# Side-chain swaps in a minibinder against a Drosophila MD-2-related protein

The target was an MD-2-related lipid-recognition domain-containing protein from Drosophila. Its site consisted mostly of two loops and a helical stretch, with hydrophobic side chains set among charged ones.

Target sequence: MKWAIVLIVAQVVHHIAGEQAYVVSNEQLEPFEGDSETLVIFDNLKTIGRERAINGSFSFLGDMNNDDFKVSVELYSSPNNDGDFKRMVFDVPQTSICECFKKFYVQFVQPSVSDGETTNFPLVGEDTCPIPQGEYYIKSVLFNTQDWPEQVPRGMVKAIITFFTGGKNVGGFIMVVKIEDRQN

Starting binder, 69 residues: PIRLRMYKDEDSDEGDVPALLEILYNLLEEDPDFELEDEDMEIAEEEYMGDEDYREEFLDFRRRYYASQ

Here is the predicted structure of the unmutated complex.
């Protein structure tokens, strides 16, 4: 009981302060096509500039709804920053797409785009599903980690985000970030 | 429901073990639909039972998880 209360209080205090003990920078963003059909297109998302901000657009070729689409997230880490990736101890198995938006997009991505009209992707809430078919823009975005976990592995983390319909891969992307201790 | 799949990690001293415990607490507190299958809970137990630094925190998480079910 005492340890769980301490962890809960520490997390609340950290979120109020608004800064993590680490910083995140983008190392690589690589789209991929589906196995037979591609319904999500990330080819026009790239990193730009010295800060490697995420910039460009992505497209959904169908309405993203829970009946038709699922997402999985595979996670790997390279703690020595040498590109030798090992599977992390957990991943997100294929999960209905709007559940993934409401939990993972909202926590890990949405704080980064709420900063002054950097996207036309909808503000995700309880009533947002489905996400309409269409093209969505990202304008020079860096991750805001205020809602990320307090403790994350340092080094590089690779996330492979794969979209599915009927159990078939319909495209996705690979994101590699570098996570390092914040300098004070 | 939001689920996590667990894997046995041969390098259990890596930084993702403490990150996972924090993620589990965050999911339990913030997502009422969060689920761990029995097989995934057993794999997590194996990871944390060998780690004196995190064993007690994991047991508290497990107690809270089953109390919330």

Every structure and outcome here was computed, and none came from a binding experiment. Each design was built on and compared with the parent sequence, meaning the best one up to that point.

## Design 1: Asp31Ala

The binder's loop residue Asp31 had no consistent contact with the target. Alanine was computed to be favorable and entered the parent sequence.

Ala31 rested against target Lys103, while binder Leu27 shifted from that lysine to target Phe104 and binder Glu30 lost its salt bridge to Lys103. Nonpolar packing may have been worth more here than the charge pair.

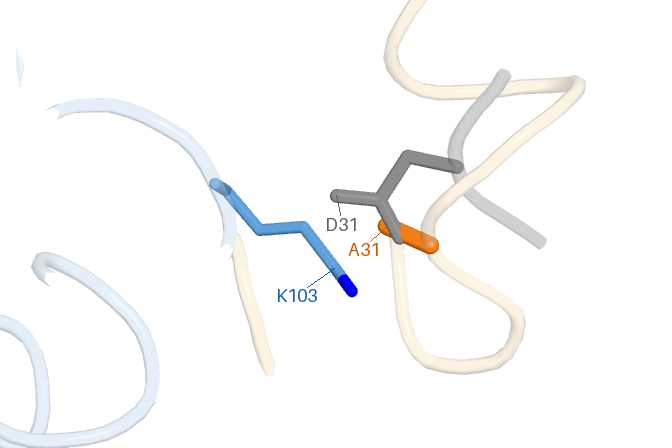
Asp31Ala beside target Lys103, with the old side chain gray, the new one orange and target residues blue. The close-ups each come from a single predicted structure, whose polar contacts are dashed; the text goes by what most predictions agree on, which may be fewer bonds.

## Design 2: Ile2Trp + Pro18Ala

Ile2, in the binder's N-terminal loop, touched target Glu99, Lys103 and Phe104, and Pro18 in helix 1 touched target Gln151. The pair was predicted to be strongly deleterious.

No reliable complex emerged. Tryptophan may have been too bulky, but neither swap was tested alone.

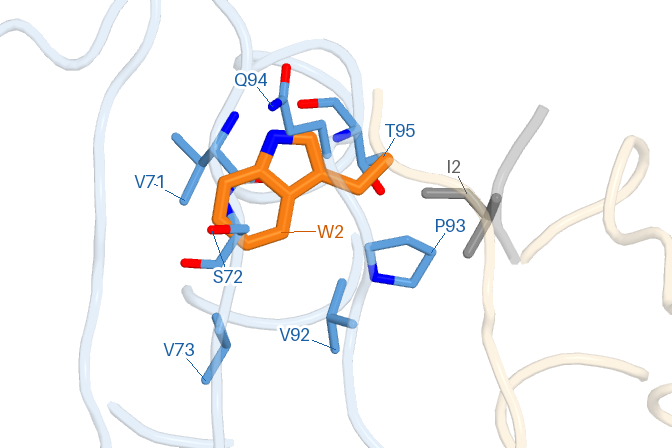
Ile2Trp, shown with target residues including Val92, Pro93 and Thr95.

## Design 3: Lys8Leu

Lys8, in the same binder loop, had no regular partner on the target. Predicted affinity decreased sharply with leucine.

The binder could not be placed with confidence, which the contacts did not explain.

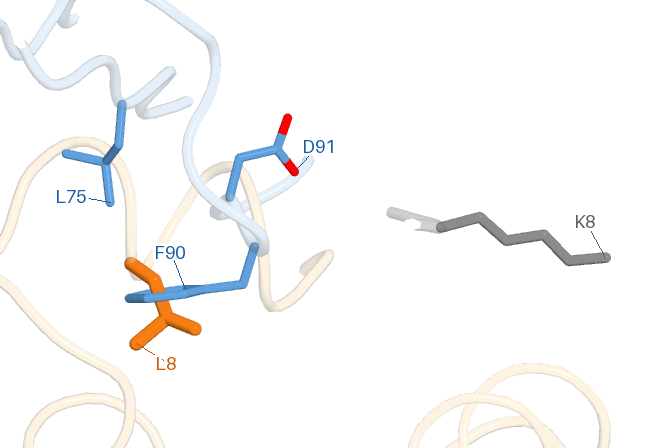
Lys8Leu, shown with target Leu75, Phe90 and Asp91.

## Design 4: Arg5Asn + Asp11Glu + Asp16Ser + Ala31Ser

In the binder's loops, Arg5 paired backbones with target Asp91 and touched Pro93, Asp11 made a backbone hydrogen bond to target Lys86, and Ala31 met target Lys103. Asp16 in helix 1 lay against target Met88 and Val89. Together, the swaps were predicted to be very harmful.

The binding pose became uncertain, and the blame could not be divided among them.

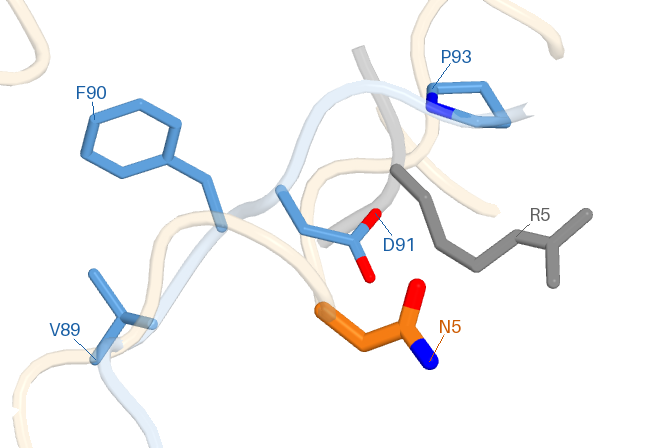
Arg5Asn, shown with target Val89, Phe90, Asp91 and Pro93.

## Design 5: Asp16Val

Besides its packing, binder Asp16 hydrogen-bonded to the backbone of target Val89. Valine was computed to be unfavorable.

Val16 made no lasting contact, and the hydrogen bonds from binder Asp11 to target Lys86 and binder Asp13 to target Ser77 disappeared. The position probably needed a hydrogen-bond acceptor, which valine's side chain lacks.

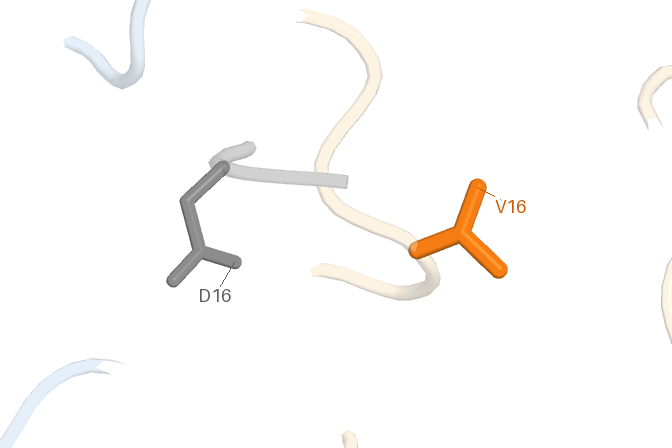
Close-up of Asp16Val in the binder.

## Design 6: Met6Phe + Leu27Phe

The binder's loop residue Met6 only grazed target Val89 and Phe90, while Leu27 in helix 1 leaned on target Phe104. With both changed, predicted affinity decreased steeply.

There was no trustworthy pose to inspect. Either rigid ring could have crowded the interface.

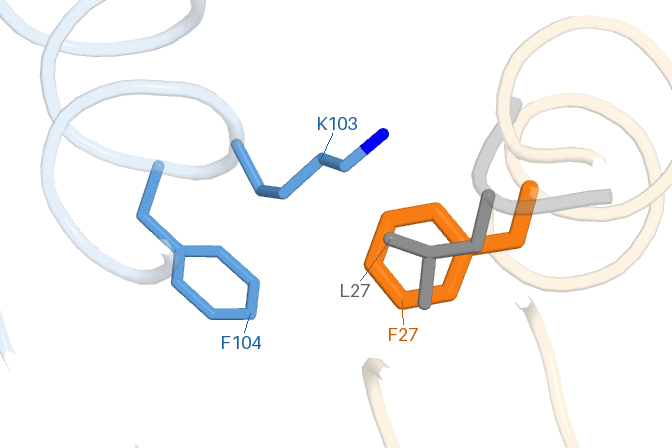
Leu27Phe, shown with target Lys103 and Phe104.

## Design 7: Tyr7Arg

Binder Tyr7 lay across the target loop at Arg87, Val89, Phe90 and Asp91, hydrogen-bonding to Arg87 and Asp91 and pairing backbones with Val89. Arginine was predicted to be highly deleterious.

The complex was no longer well defined. Losing the flat ring and putting a positive charge near target Arg87 were both plausible causes.

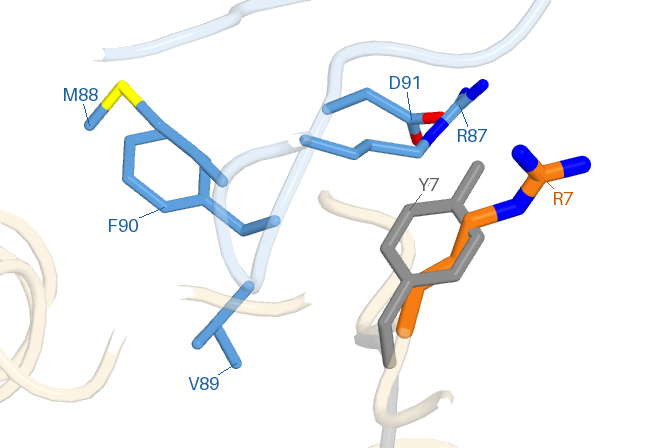
Tyr7Arg, shown with target residues Arg87 through Asp91.

## Design 8: Glu22Gln

Glu22, in binder helix 1, touched target Pro149 and hydrogen-bonded to the backbone of Glu150. Its amide counterpart was predicted to be harmful.

Gln22 kept both interactions and added packing against target Glu150. Removing a negative charge beside another might have been expected to help, so the contacts left this result unexplained.

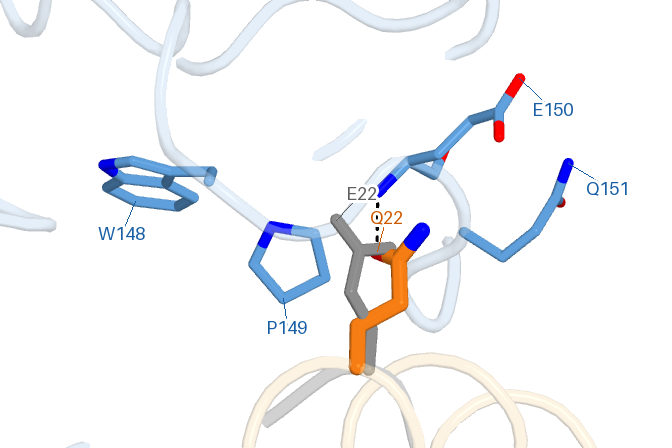
Glu22Gln, shown with target Trp148, Pro149, Glu150 and Gln151.

## Design 9: Asp33Gln

The binder's loop residue Asp33 sat near the like charge of target Glu99. Glutamine was computed to be strongly unfavorable.

No dependable pose remained to show why. Simple charge repulsion would have suggested the opposite outcome.

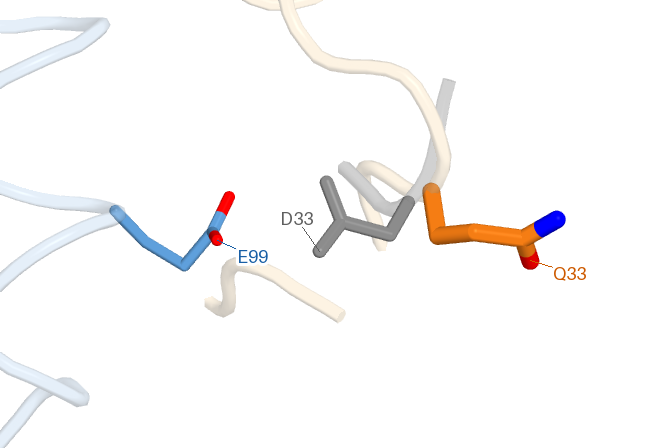
Asp33Gln, shown with target Glu99.

## Design 10: Leu4Arg + Tyr7His

In the binder's N-terminal loop, Leu4 rested on target Phe90, and Tyr7 spanned the target loop from Arg87 to Asp91. This combination was predicted to be severely deleterious.

The binder's placement became unreliable. A charge against the hydrophobic Phe90 was a reasonable suspect, although Leu4Arg was not isolated.

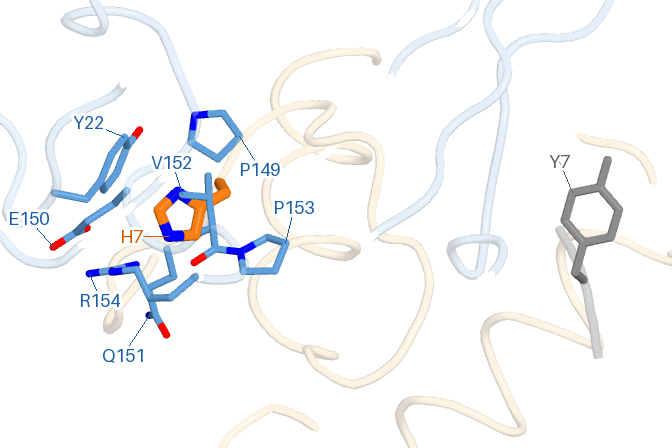
Tyr7His, shown with target residues including Pro149, Gln151 and Pro153.

## Design 11: Ala19His

Ala19, in binder helix 1, was tucked against target Pro149 and Val152 and shared a backbone hydrogen bond with Gln151. Histidine brought a large decrease in predicted affinity.

No convincing complex formed, possibly because the helix approached this target loop too closely to fit a ring.

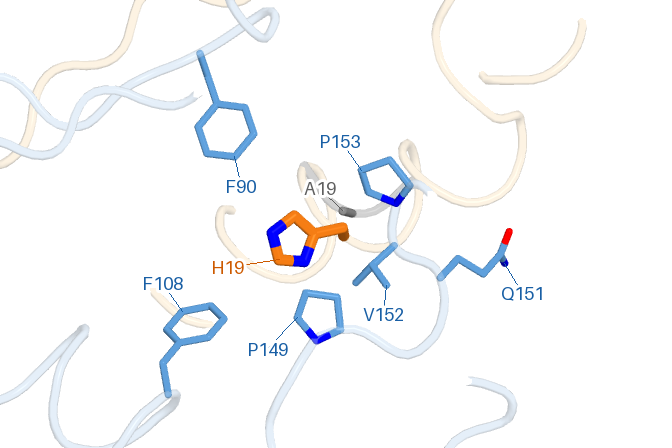
Ala19His, shown with target residues including Pro149, Gln151 and Val152.

## Design 12: Arg3Lys + Tyr7Asn + Leu20Phe + Glu22Arg

In the binder loop, Arg3 brushed target Val92 and Pro93, and Tyr7 held the stretch around target Val89. In helix 1, Leu20 met target Phe90 and Glu22 met target Pro149 and Glu150. The set was computed to be very unfavorable.

The pose was unresolved. Ring loss at position 7 or extra bulk at 20 could have contributed, but the effects were inseparable.

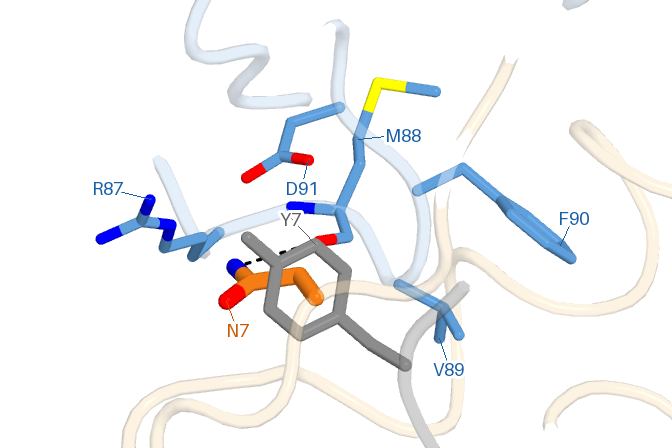
Tyr7Asn, shown with target residues Arg87 through Asp91.

## Design 13: Arg3Leu

Binder Arg3 made only glancing contact with target Val92 and Pro93. Leucine was predicted to be very harmful.

The model settled on no clear binding mode, a larger effect than such light contacts could account for.

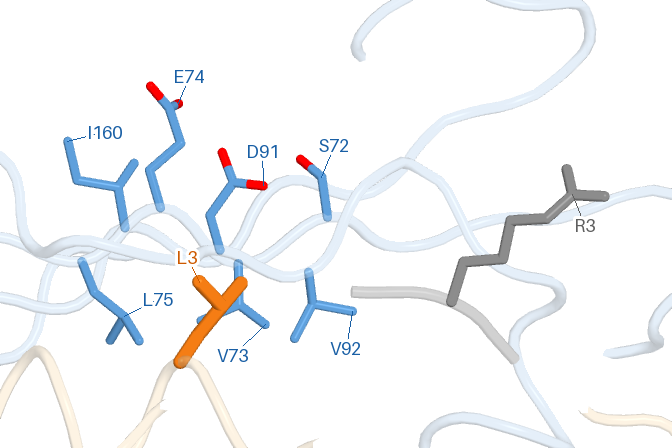
Arg3Leu, shown with target residues including Glu74, Asp91 and Val92.

## Design 14: Glu47Arg

Glu47, in binder helix 2, made no persistent target contact. Predicted affinity increased with arginine, which joined Asp31Ala in the parent sequence.

Arg47 and binder Leu20 now both touched target Val89, although binder Asp11 lost its hydrogen bond to target Lys86. Arginine's long side chain probably helped cover the valine.

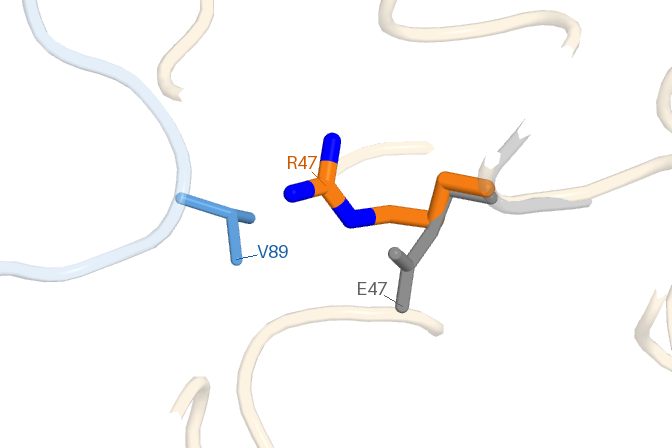
Glu47Arg, shown with target Val89.

## Design 15: Leu4Phe

The binder's loop residue Leu4 sat against target Phe90. Phenylalanine was computed to be highly unfavorable.

No credible pose was found. Since both residues are hydrophobic, size or shape was the likely problem.

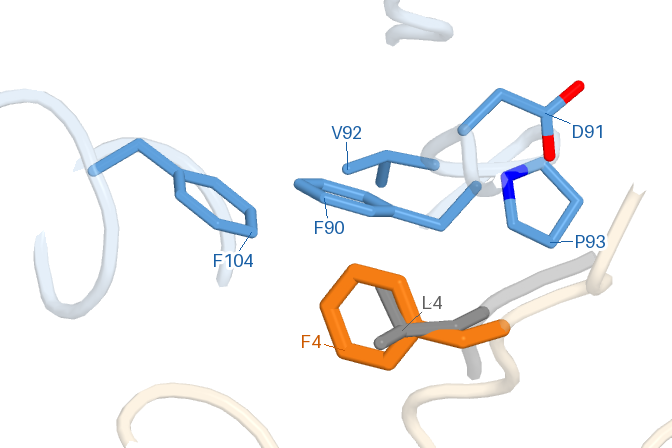
Leu4Phe, shown with target residues including Phe90, Val92 and Phe104.

## Design 16: Asn26Tyr

Asn26, in binder helix 1, only just reached target Gln107. Tyrosine was predicted to be beneficial and was carried forward.

Tyr26 lay against target Lys103 and Gln107 and hydrogen-bonded to the Lys103 backbone. Binder Glu22 also gained a hydrogen bond to the backbone of target Gln151. The longer side chain apparently bridged a gap, offering both a packing surface and a polar tip.

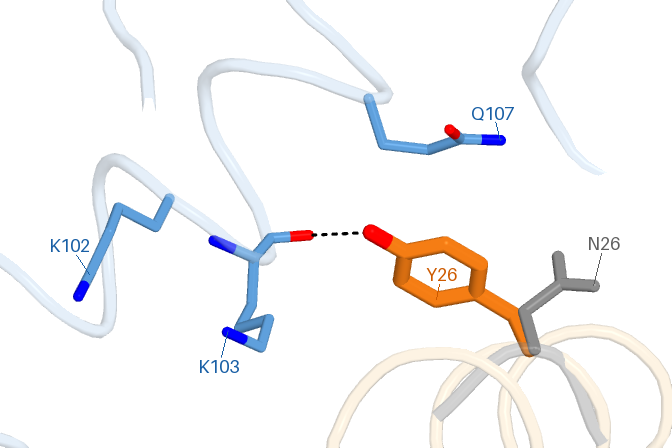
Asn26Tyr, shown with target Lys102, Lys103 and Gln107.

## Design 17: Asp9Val + Ser12Ala

In the binder's N-terminal loop, Asp9 had no stable contact and Ser12 skimmed target Val89. The pair was predicted to be helpful, and both swaps were kept.

Val9 packed against target Val89, while Ala12 lightly touched Lys86 and Val89. Binder Asp16 lost contact with target Pro153, and binder Ala19 lost its backbone bond to target Gln151. Added hydrophobic cover may have outweighed these losses, though neither swap could be credited alone.

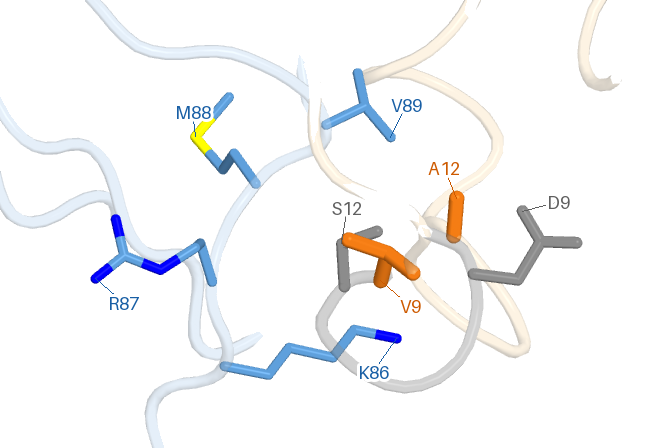
Asp9Val + Ser12Ala, shown with target Lys86, Arg87, Met88 and Val89.

## Design 18: Tyr7His + Asp16Glu + Pro18Ala + Glu22Trp

Binder Tyr7 hydrogen-bonded to target Arg87, Val89 and Asp91. In helix 1, Asp16 touched target Met88 and Val89, Pro18 touched Gln151, and Glu22 touched Pro149 and the like-charged Glu150. Predicted affinity increased, and all four swaps were retained.

His7 preserved tyrosine's contacts except the hydrogen bond to Arg87. Glu16 kept its bond to the Val89 backbone and reached target Ser77 and Pro153, while Ala18 still met Gln151. Trp22 traded its Glu150 contacts for packing among target Phe108, Trp148 and Pro149. Elsewhere, binder Arg5 came near the like charge of target Arg87, and binder Asp11 and Ile23 lost contacts with target Lys86 and Pro149, respectively.

The aromatic packing and longer acid were plausible contributors, but only the group was assessed. Histidine's acceptance here also pointed toward Leu4Arg as the trouble in design 10.

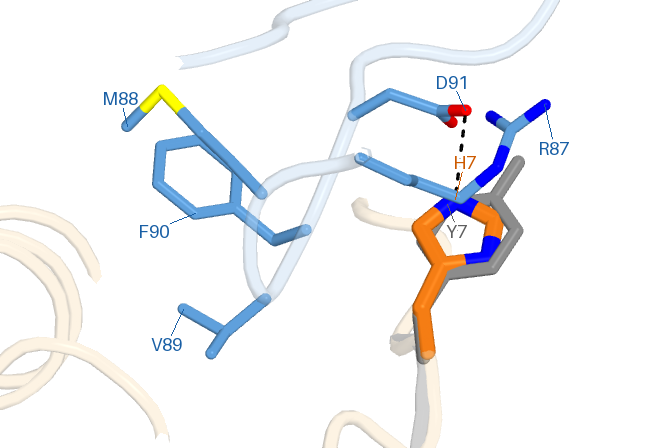
Tyr7His, shown with target residues Arg87 through Asp91.

## What the predictions favored

Design 18 was the best overall, computed to be far more favorable than the start, with a confidently modelled interface. It carried Tyr7His + Asp9Val + Ser12Ala + Asp16Glu + Pro18Ala + Glu22Trp + Asn26Tyr + Asp31Ala + Glu47Arg.

Final sequence: PIRLRMHKVEDADEGEVAALLWILYYLLEEAPDFELEDEDMEIAEERYMGDEDYREEFLDFRRRYYASQ

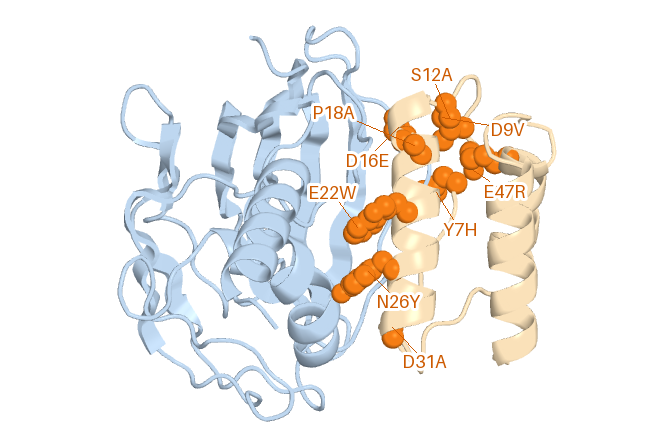
The whole final complex, with the target pale blue, the binder pale orange and side chains that differ from the start as orange spheres.

The predictions favored covering target Val89 and Phe90 with aliphatic binder residues at 4, 9, 20 and 23, assisted by Arg47. Along that target loop, they favored backbone pairing through binder positions 5 and 7, a hydrogen-bonding ring at 7 and an acid at 16. Near target Pro149, the preferred binder had a small residue at 19 and tryptophan at 22. Against the target helix, it used Ile2, Tyr26, Leu27 and Ala31.

The predictions argued against rings at binder positions 4 and 19, arginine at 7, valine at 16 and glutamine at 22. Combined swaps cast less certain doubt on a charge at 4 and larger aromatics at 2, 6, 20 and 27. Binder Arg3, Lys8 and Asp33 were best left alone, since an uncharged replacement for each was predicted to be very harmful despite their sparse contacts.